Engineer: What is the target?

Analyst: It is an LPP20 family lipoprotein from Bacteroidota, possibly just one domain of it.

Engineer: And the site?

Analyst: Mostly a helical face, where small or nonpolar residues lie among charged and polar ones. All structures and outcomes here are computed predictions, with no experimental check.

Engineer: The target sequence is: MKRTTLFILSALLVFAWSCKSPYGSKLKDPFSGNRYESNSRFFRAVGKAQSRDEQIAMKKADVQARASLAGQVETQIKEIADDYFVQTDYEDKNEITGKFQSLTRAVVNTKIGEIRKIGEEKYFNEQEYTVFIAYEIKKKDLYEYLKEHAQNNGQKQNLSAQEKKMINDMLQQQIDQLED

The starting 66-residue minibinder is: QELDILNQLDQRLEQFLSEVAYRQQQRRRENGDGEDGDQYFDFDDDEDFEVYQELLQELIRYARQQ

Backbone model:
């Protein structure tokens, strides 16, 4: 092999190891993969935070994970309500959807401390801690809580008897789909 | 602009948690309890719980926009 050919091959190998794209190396977060992603049965979220204090980094990551999880729940709840009420003749579709979202926030705010942690990783770079925390909620468990809370506490969202029944039927339909 | 919001929320969260941690540490020293056990932040002050809820709601609003 000529020295010129060998030099070209060496340069290609170095280039391949140095950079995979013009935007730099692809970063892989901890807790990537199917176990840490939401699916048909679970809401899942990962929070990330940094601090010079380990305990503060942990608490910030915890708050970030809980906030992300709550956002996913609220988005899904809106989609469920929108899809369900479009098929009805109920006149106040936006109002009942808004009441249901308010009910969901109340449940999430009171139950967020009881969610299941499915991962925690800590890193230290000589200056700061970086913490990742992952949480999950079973969709079935959340929908059962929402049904129960709507019946027992729905007056706080000004739910009528008809609206409580509609929310119950909507959530039961979702639960039945999960059990198939 | 959104980067400024994230930095502001992170700074508020760091400052708030640092104050809570400091007050809890001072209570333990005054009571003679030492530093045993889990340092998980308990919000035993209604104002601290309200601040926590406000910061959480701001983060939830940000997460919805992403």

How do they meet?

Analyst: The binder's first helix lies against target Ile56, Lys59, Lys60 and Val63, and its second runs from target Val63 to Glu74. The loop between them reaches target Gln55 and Lys59.

Engineer: What happens with binder Leu13 to Tyr and Arg64 to Tyr?

Analyst: That variant is predicted to bind more weakly, so the starting design stays. Leu13 rests against target Lys60 and Val63, and Arg64 forms a salt bridge with target Glu74. The tyrosines may fit poorly, but the variant's placement is too uncertain to tell.

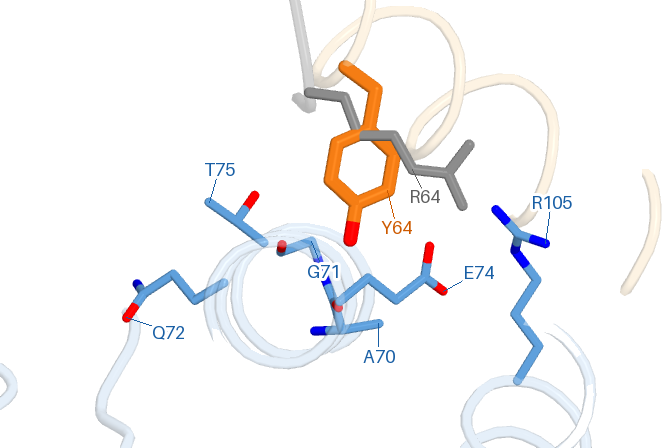
Arg64 to Tyr, laid onto the earlier pose near target Gly71, Glu74 and Arg105, with the old side chain gray, the new one orange and target residues blue. Dashes in these pictures mark polar contacts in a single prediction; the text counts only contacts that most of the models share.

Engineer: What about Ala21 to Gln with Asp38 to His?

Analyst: Tighter binding is predicted, and this becomes the running best. Neither original residue has a steady contact. The longer Gln21 reaches target Ile56, His38 in the loop grazes target Gln55, and binder Arg64 settles against target Gly71. The added reach may help, though the substitutions cannot be credited separately.

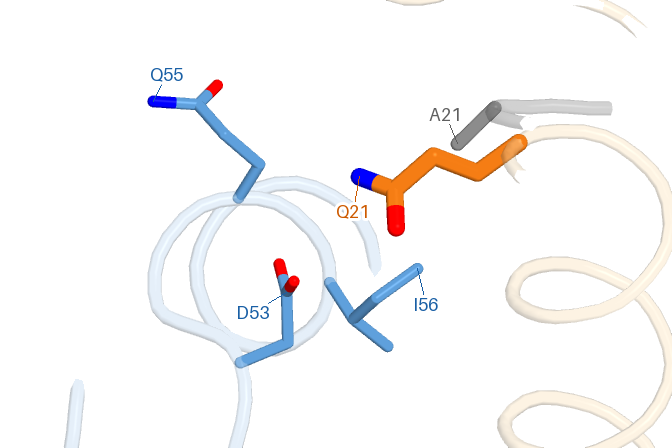
Ala21 to Gln beside target Asp53, Gln55 and Ile56.

Engineer: And Leu13 to Phe, Leu17 to Met and Gln57 to Phe?

Analyst: The variant is expected to be a much weaker binder, with no reliable placement. It alters the first-helix leucines covering target Ile56, Lys59, Lys60 and Val63. Phenylalanine also cannot reproduce Gln57's hydrogen bond to target Asn109.

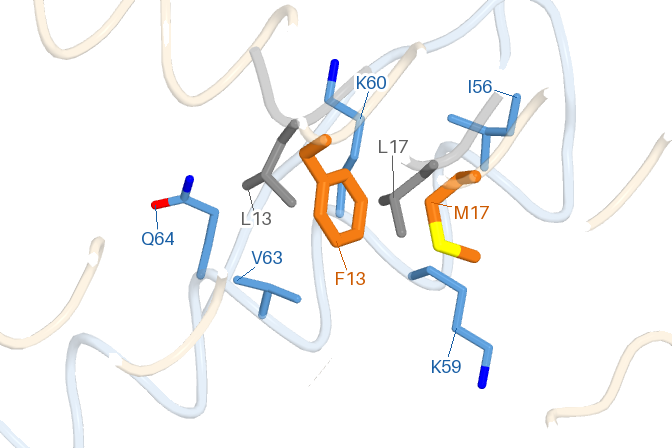
Leu13 to Phe and Leu17 to Met near target Ile56, Lys59, Lys60 and Val63.

Engineer: How do Leu59 to Arg, Ala63 to Ile and Arg64 to Lys fare?

Analyst: They are predicted to be strongly deleterious. In the second helix, Leu59 and Ala63 lightly touch the surface around target Ala67, while Arg64 pairs with target Glu74. Lysine keeps that positive charge, but without a dependable pose the cause stays unclear.

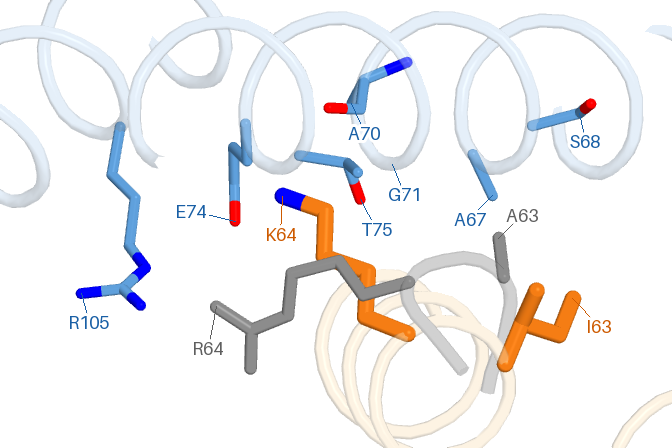
Ala63 to Ile and Arg64 to Lys, laid onto the earlier pose by target Ala67, Gly71 and Glu74.

Engineer: What comes of Ile5 to Gln and Leu56 to Ile?

Analyst: Binding is predicted to weaken, so neither is kept. Binder position 5 has no steady contact either way. Leu56 sits against target Ala67, whereas the isoleucine only brushes it and target Val63. Contacts with target Ile56, Lys60 and Gly71 also loosen, suggesting a poorer overall fit in this combination.

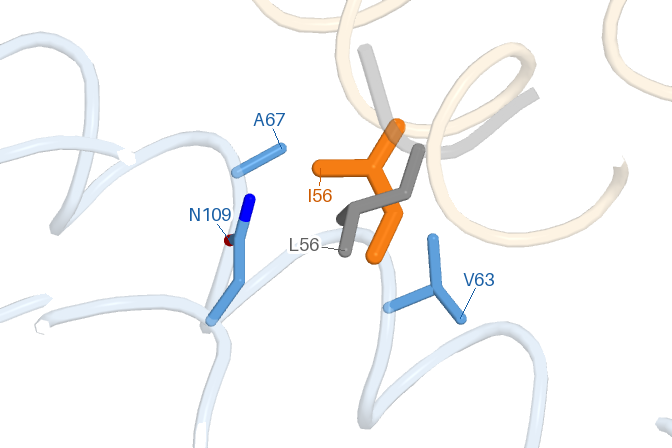
Leu56 to Ile near target Val63, Ala67 and Asn109.

Engineer: Suppose Leu17 goes to Ile and Tyr52 to Trp?

Analyst: A far weaker binder is expected, and its position is unresolved. Leu17 nestles against target Ile56 and Lys59, while Tyr52 skims target Val63. Branching nearer the backbone at one position, or a larger ring at the other, could spoil the fit.

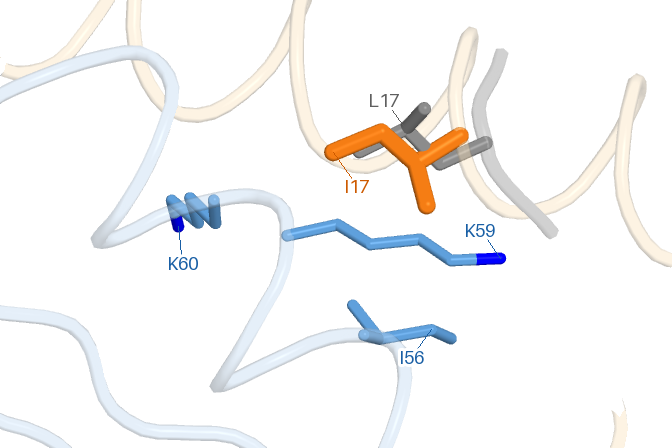
Leu17 to Ile beside target Ile56, Lys59 and Lys60.

Engineer: What about Leu17 to Arg, Tyr40 to His and Gln57 to Tyr?

Analyst: This variant is predicted to bind much more weakly, with no trustworthy pose. Arg17 would bring positive charge near the target's lysines. The substitutions also replace Tyr40 and Gln57, which hydrogen-bond to target Asp62 and Asn109 respectively.

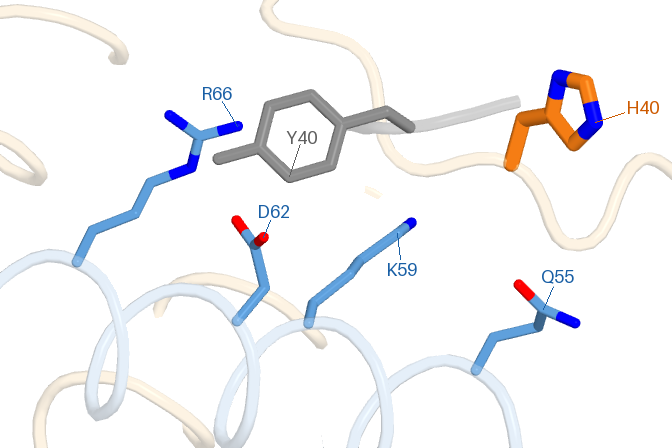
Tyr40 to His, laid onto the earlier pose near target Lys59, Asp62 and Arg66.

Engineer: And Tyr40 to Pro, Ala63 to Arg and Arg64 to Leu?

Analyst: Together they are predicted to be beneficial, giving a new running best. Arg63 hydrogen-bonds to target Gln64 and lies along target Ala67 and Ser68, which alanine scarcely reaches. Leu64 covers target Gly71 and Glu74, giving up the salt bridge but removing a like charge near target Arg105.

Pro40 loses the bond to target Asp62, yet binder Phe41 now meets target Gln55 and Ile56, and binder Phe43 meets target Lys59. These gains seem to outweigh the losses, which include some first-helix packing.

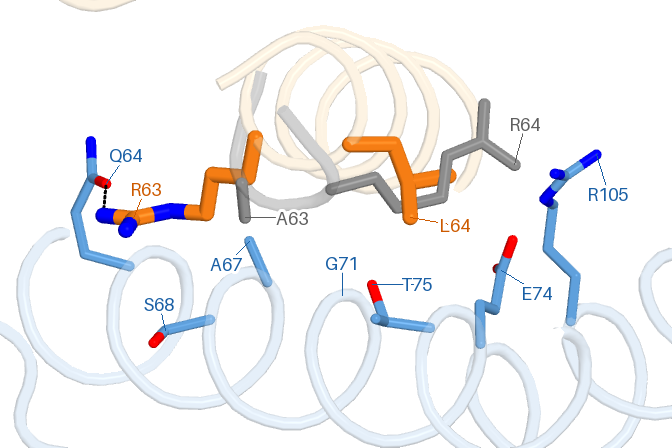
Arg64 to Leu and Ala63 to Arg along target Gln64, Ala67, Ser68, Gly71 and Glu74.

Engineer: What do Leu17 to Trp and Phe43 to Thr do?

Analyst: The prediction is for much weaker binding, without a settled pose. Both original side chains lean on target Lys59, whose long stem offers nonpolar surface. Tryptophan may crowd it, and threonine may be too short to cover it.

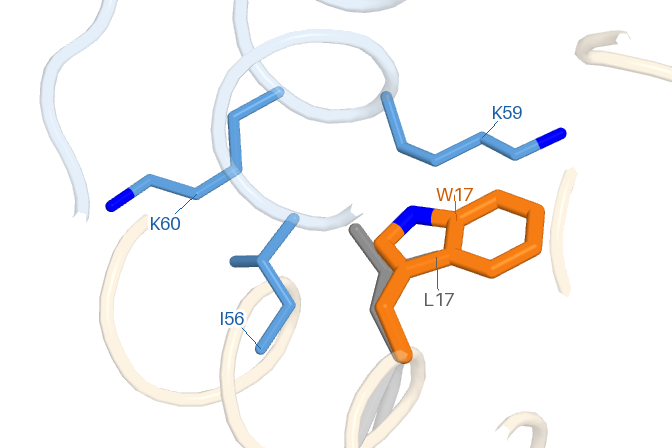
Leu17 to Trp by target Ile56, Lys59 and Lys60.

Engineer: How about Asp10 to Glu, Leu56 to Ile and Ile60 to Val?

Analyst: That is expected to be a weaker binder and is set aside. Glu10 keeps the salt bridge to target Lys60, and the new isoleucine spreads across target Val63, Arg66 and Ala67. Val60 retains target Ala67 but loses Ala70. With gains and losses elsewhere too, the contacts give no clear explanation.

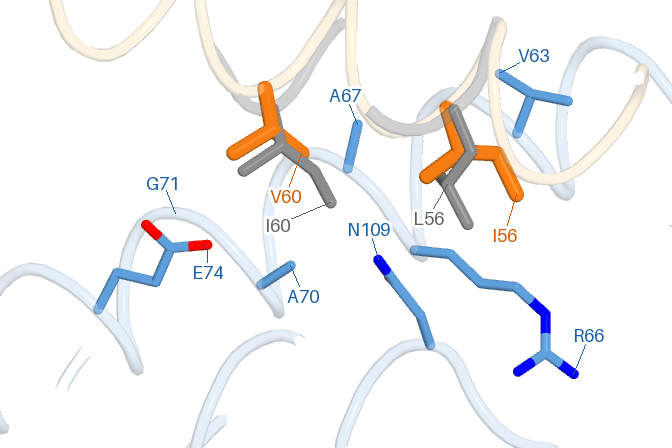
Leu56 to Ile and Ile60 to Val facing target Val63, Arg66, Ala67 and Ala70.

Engineer: And Leu13 to Val, Pro40 to Asp and Phe41 to Tyr?

Analyst: Weaker binding is predicted, so the running best stands. The shorter Val13 keeps target Lys60 but loses Val63, and Asp40, like the proline, makes only glancing contact. Tyr41 hydrogen-bonds to target Asp62 but leaves Gln55 and Ile56, while binder Phe43 and Tyr52 slip off target Lys59. The new bond apparently fails to repay the lost packing.

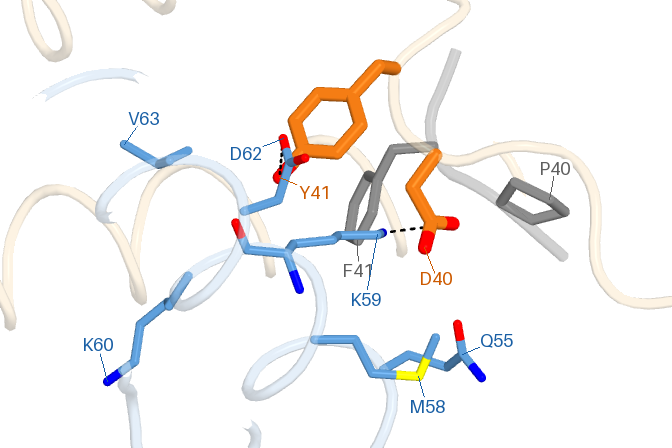
Phe41 to Tyr and Pro40 to Asp near target Gln55, Lys59 and Asp62, with the old binder laid onto the new pose.

Engineer: What of Leu56 to Gln with Gln57 to Arg?

Analyst: The pair is predicted to be deleterious and is dropped. The polar Gln56 touches target Val63 instead of Ala67. Gln57 rests against target Arg105 in the running best, whereas Arg57 only grazes target Asn109, perhaps because the arginines repel.

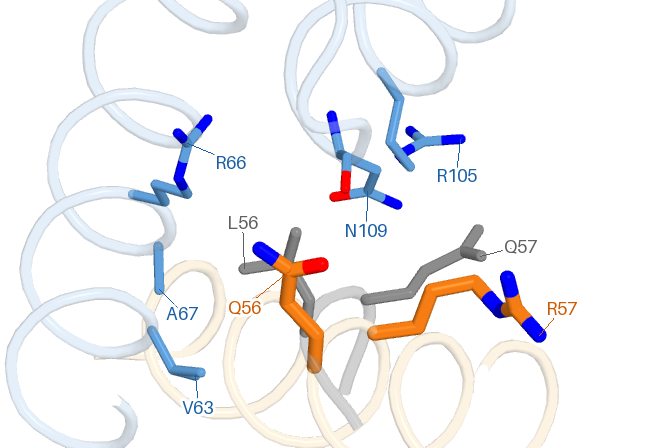
Leu56 to Gln and Gln57 to Arg near target Val63, Ala67, Arg105 and Asn109.

Engineer: What happens with Phe41 to Leu, Leu56 to Ile and Ile60 to Thr?

Analyst: This variant is predicted to bind more tightly and becomes the running best. Leu41 keeps target Gln55, Ile56 and Lys59. The binder's Ile56 extends from target Ala67 to Val63 and Arg66, while Thr60 keeps Ala70 but leaves Ala67.

Binder His38 gains a hydrogen bond to target Glu54, and binder Tyr52 bonds to target Asp62 and the Lys59 backbone. The smaller side chains may allow closer seating. Leu56 to Ile also appears in variants predicted to be weaker, so any benefit seems to depend on its companions.

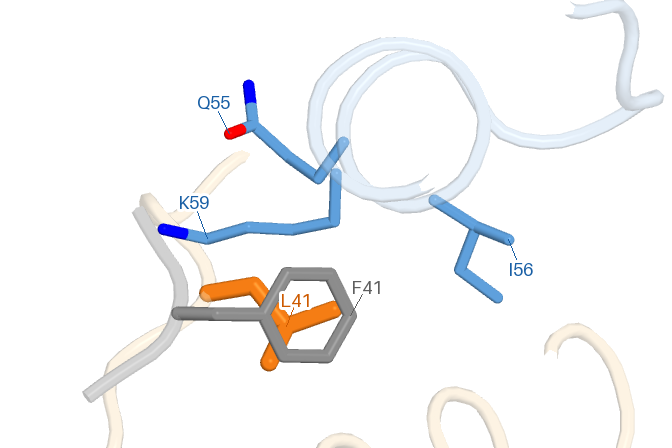
Phe41 to Leu against target Gln55, Ile56 and Lys59.

Engineer: And Asp10 to Trp, Phe43 to Leu and Thr60 to Leu?

Analyst: A much weaker binder is expected, and no pose is reliable. Tryptophan cannot make Asp10's salt bridge with target Lys60. The leucines also reshape the contacts with target Lys59 and Ala70, so any of these could contribute.

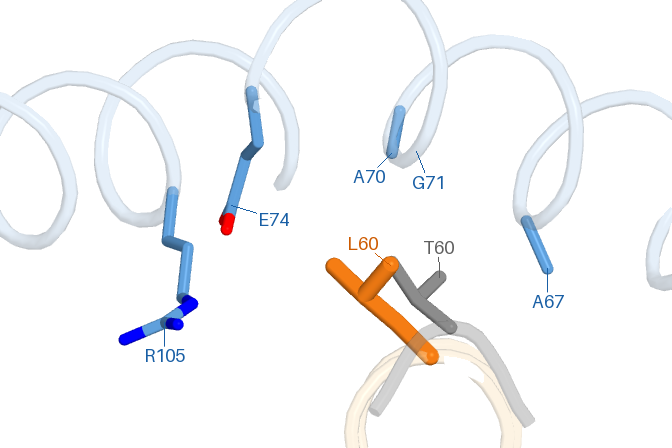
Thr60 to Leu near target Ala67, Ala70 and Gly71.

Engineer: How about Phe43 to His and Gln57 to Asp?

Analyst: They are predicted to be highly deleterious. His43 loses steady contact with the target, and binder Leu41 and Tyr52 also stop leaning on target Lys59. The shorter Asp57 loses the hydrogen bond to target Asn109, and His38's bond to target Glu54 disappears. Uncovering that lysine plausibly contributes.

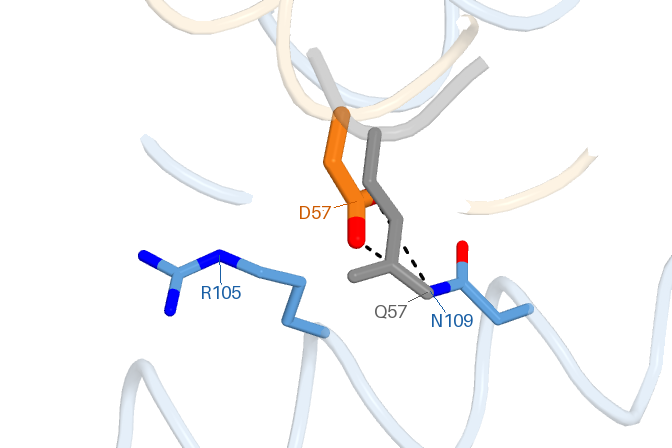
Gln57 to Asp beside target Arg105 and Asn109.

Engineer: Which design is best overall?

Analyst: The one carrying Gln21, His38, Pro40, Leu41, Ile56, Thr60, Arg63 and Leu64. It is predicted to bind far more tightly than the start, with a confidently modelled interface.

Its sequence is: QELDILNQLDQRLEQFLSEVQYRQQQRRRENGDGEDGHQPLDFDDDEDFEVYQELIQELTRYRLQQ

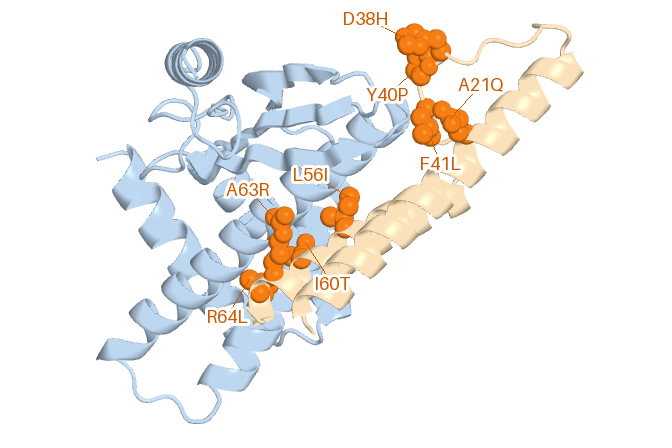
The final complex, with the target pale blue, the binder pale orange and side chains that differ from the start as orange spheres.

Engineer: So what does this target want from a binder?

Analyst: The predictions favor nonpolar cover for target Ile56, Val63 and the stems of Lys59 and Lys60, supplied by binder Leu13, Leu17, Leu41, Phe43 and Tyr52. Further along, modestly sized side chains at binder positions 56, 59, 60 and 64 suit the flat stretch around target Ala67, Ala70 and Gly71.

Around that core, they favor binder Asp10 and Glu14 pairing with target Lys60. Hydrogen bonds complete the interface: binder Gln21 to target Asp53, His38 to Glu54, Tyr52 to Asp62, Gln57 to Asn109 and Arg63 to Gln64.

They disfavor replacing binder Leu13, Leu17, Phe43 or Gln57, since every variant doing so is predicted to bind more weakly. Those substitutions always come with others, so individual blame is uncertain. The same caution applies to avoiding new aromatic bulk on the binder's helices and positive charge beside target Lys59 or Arg105.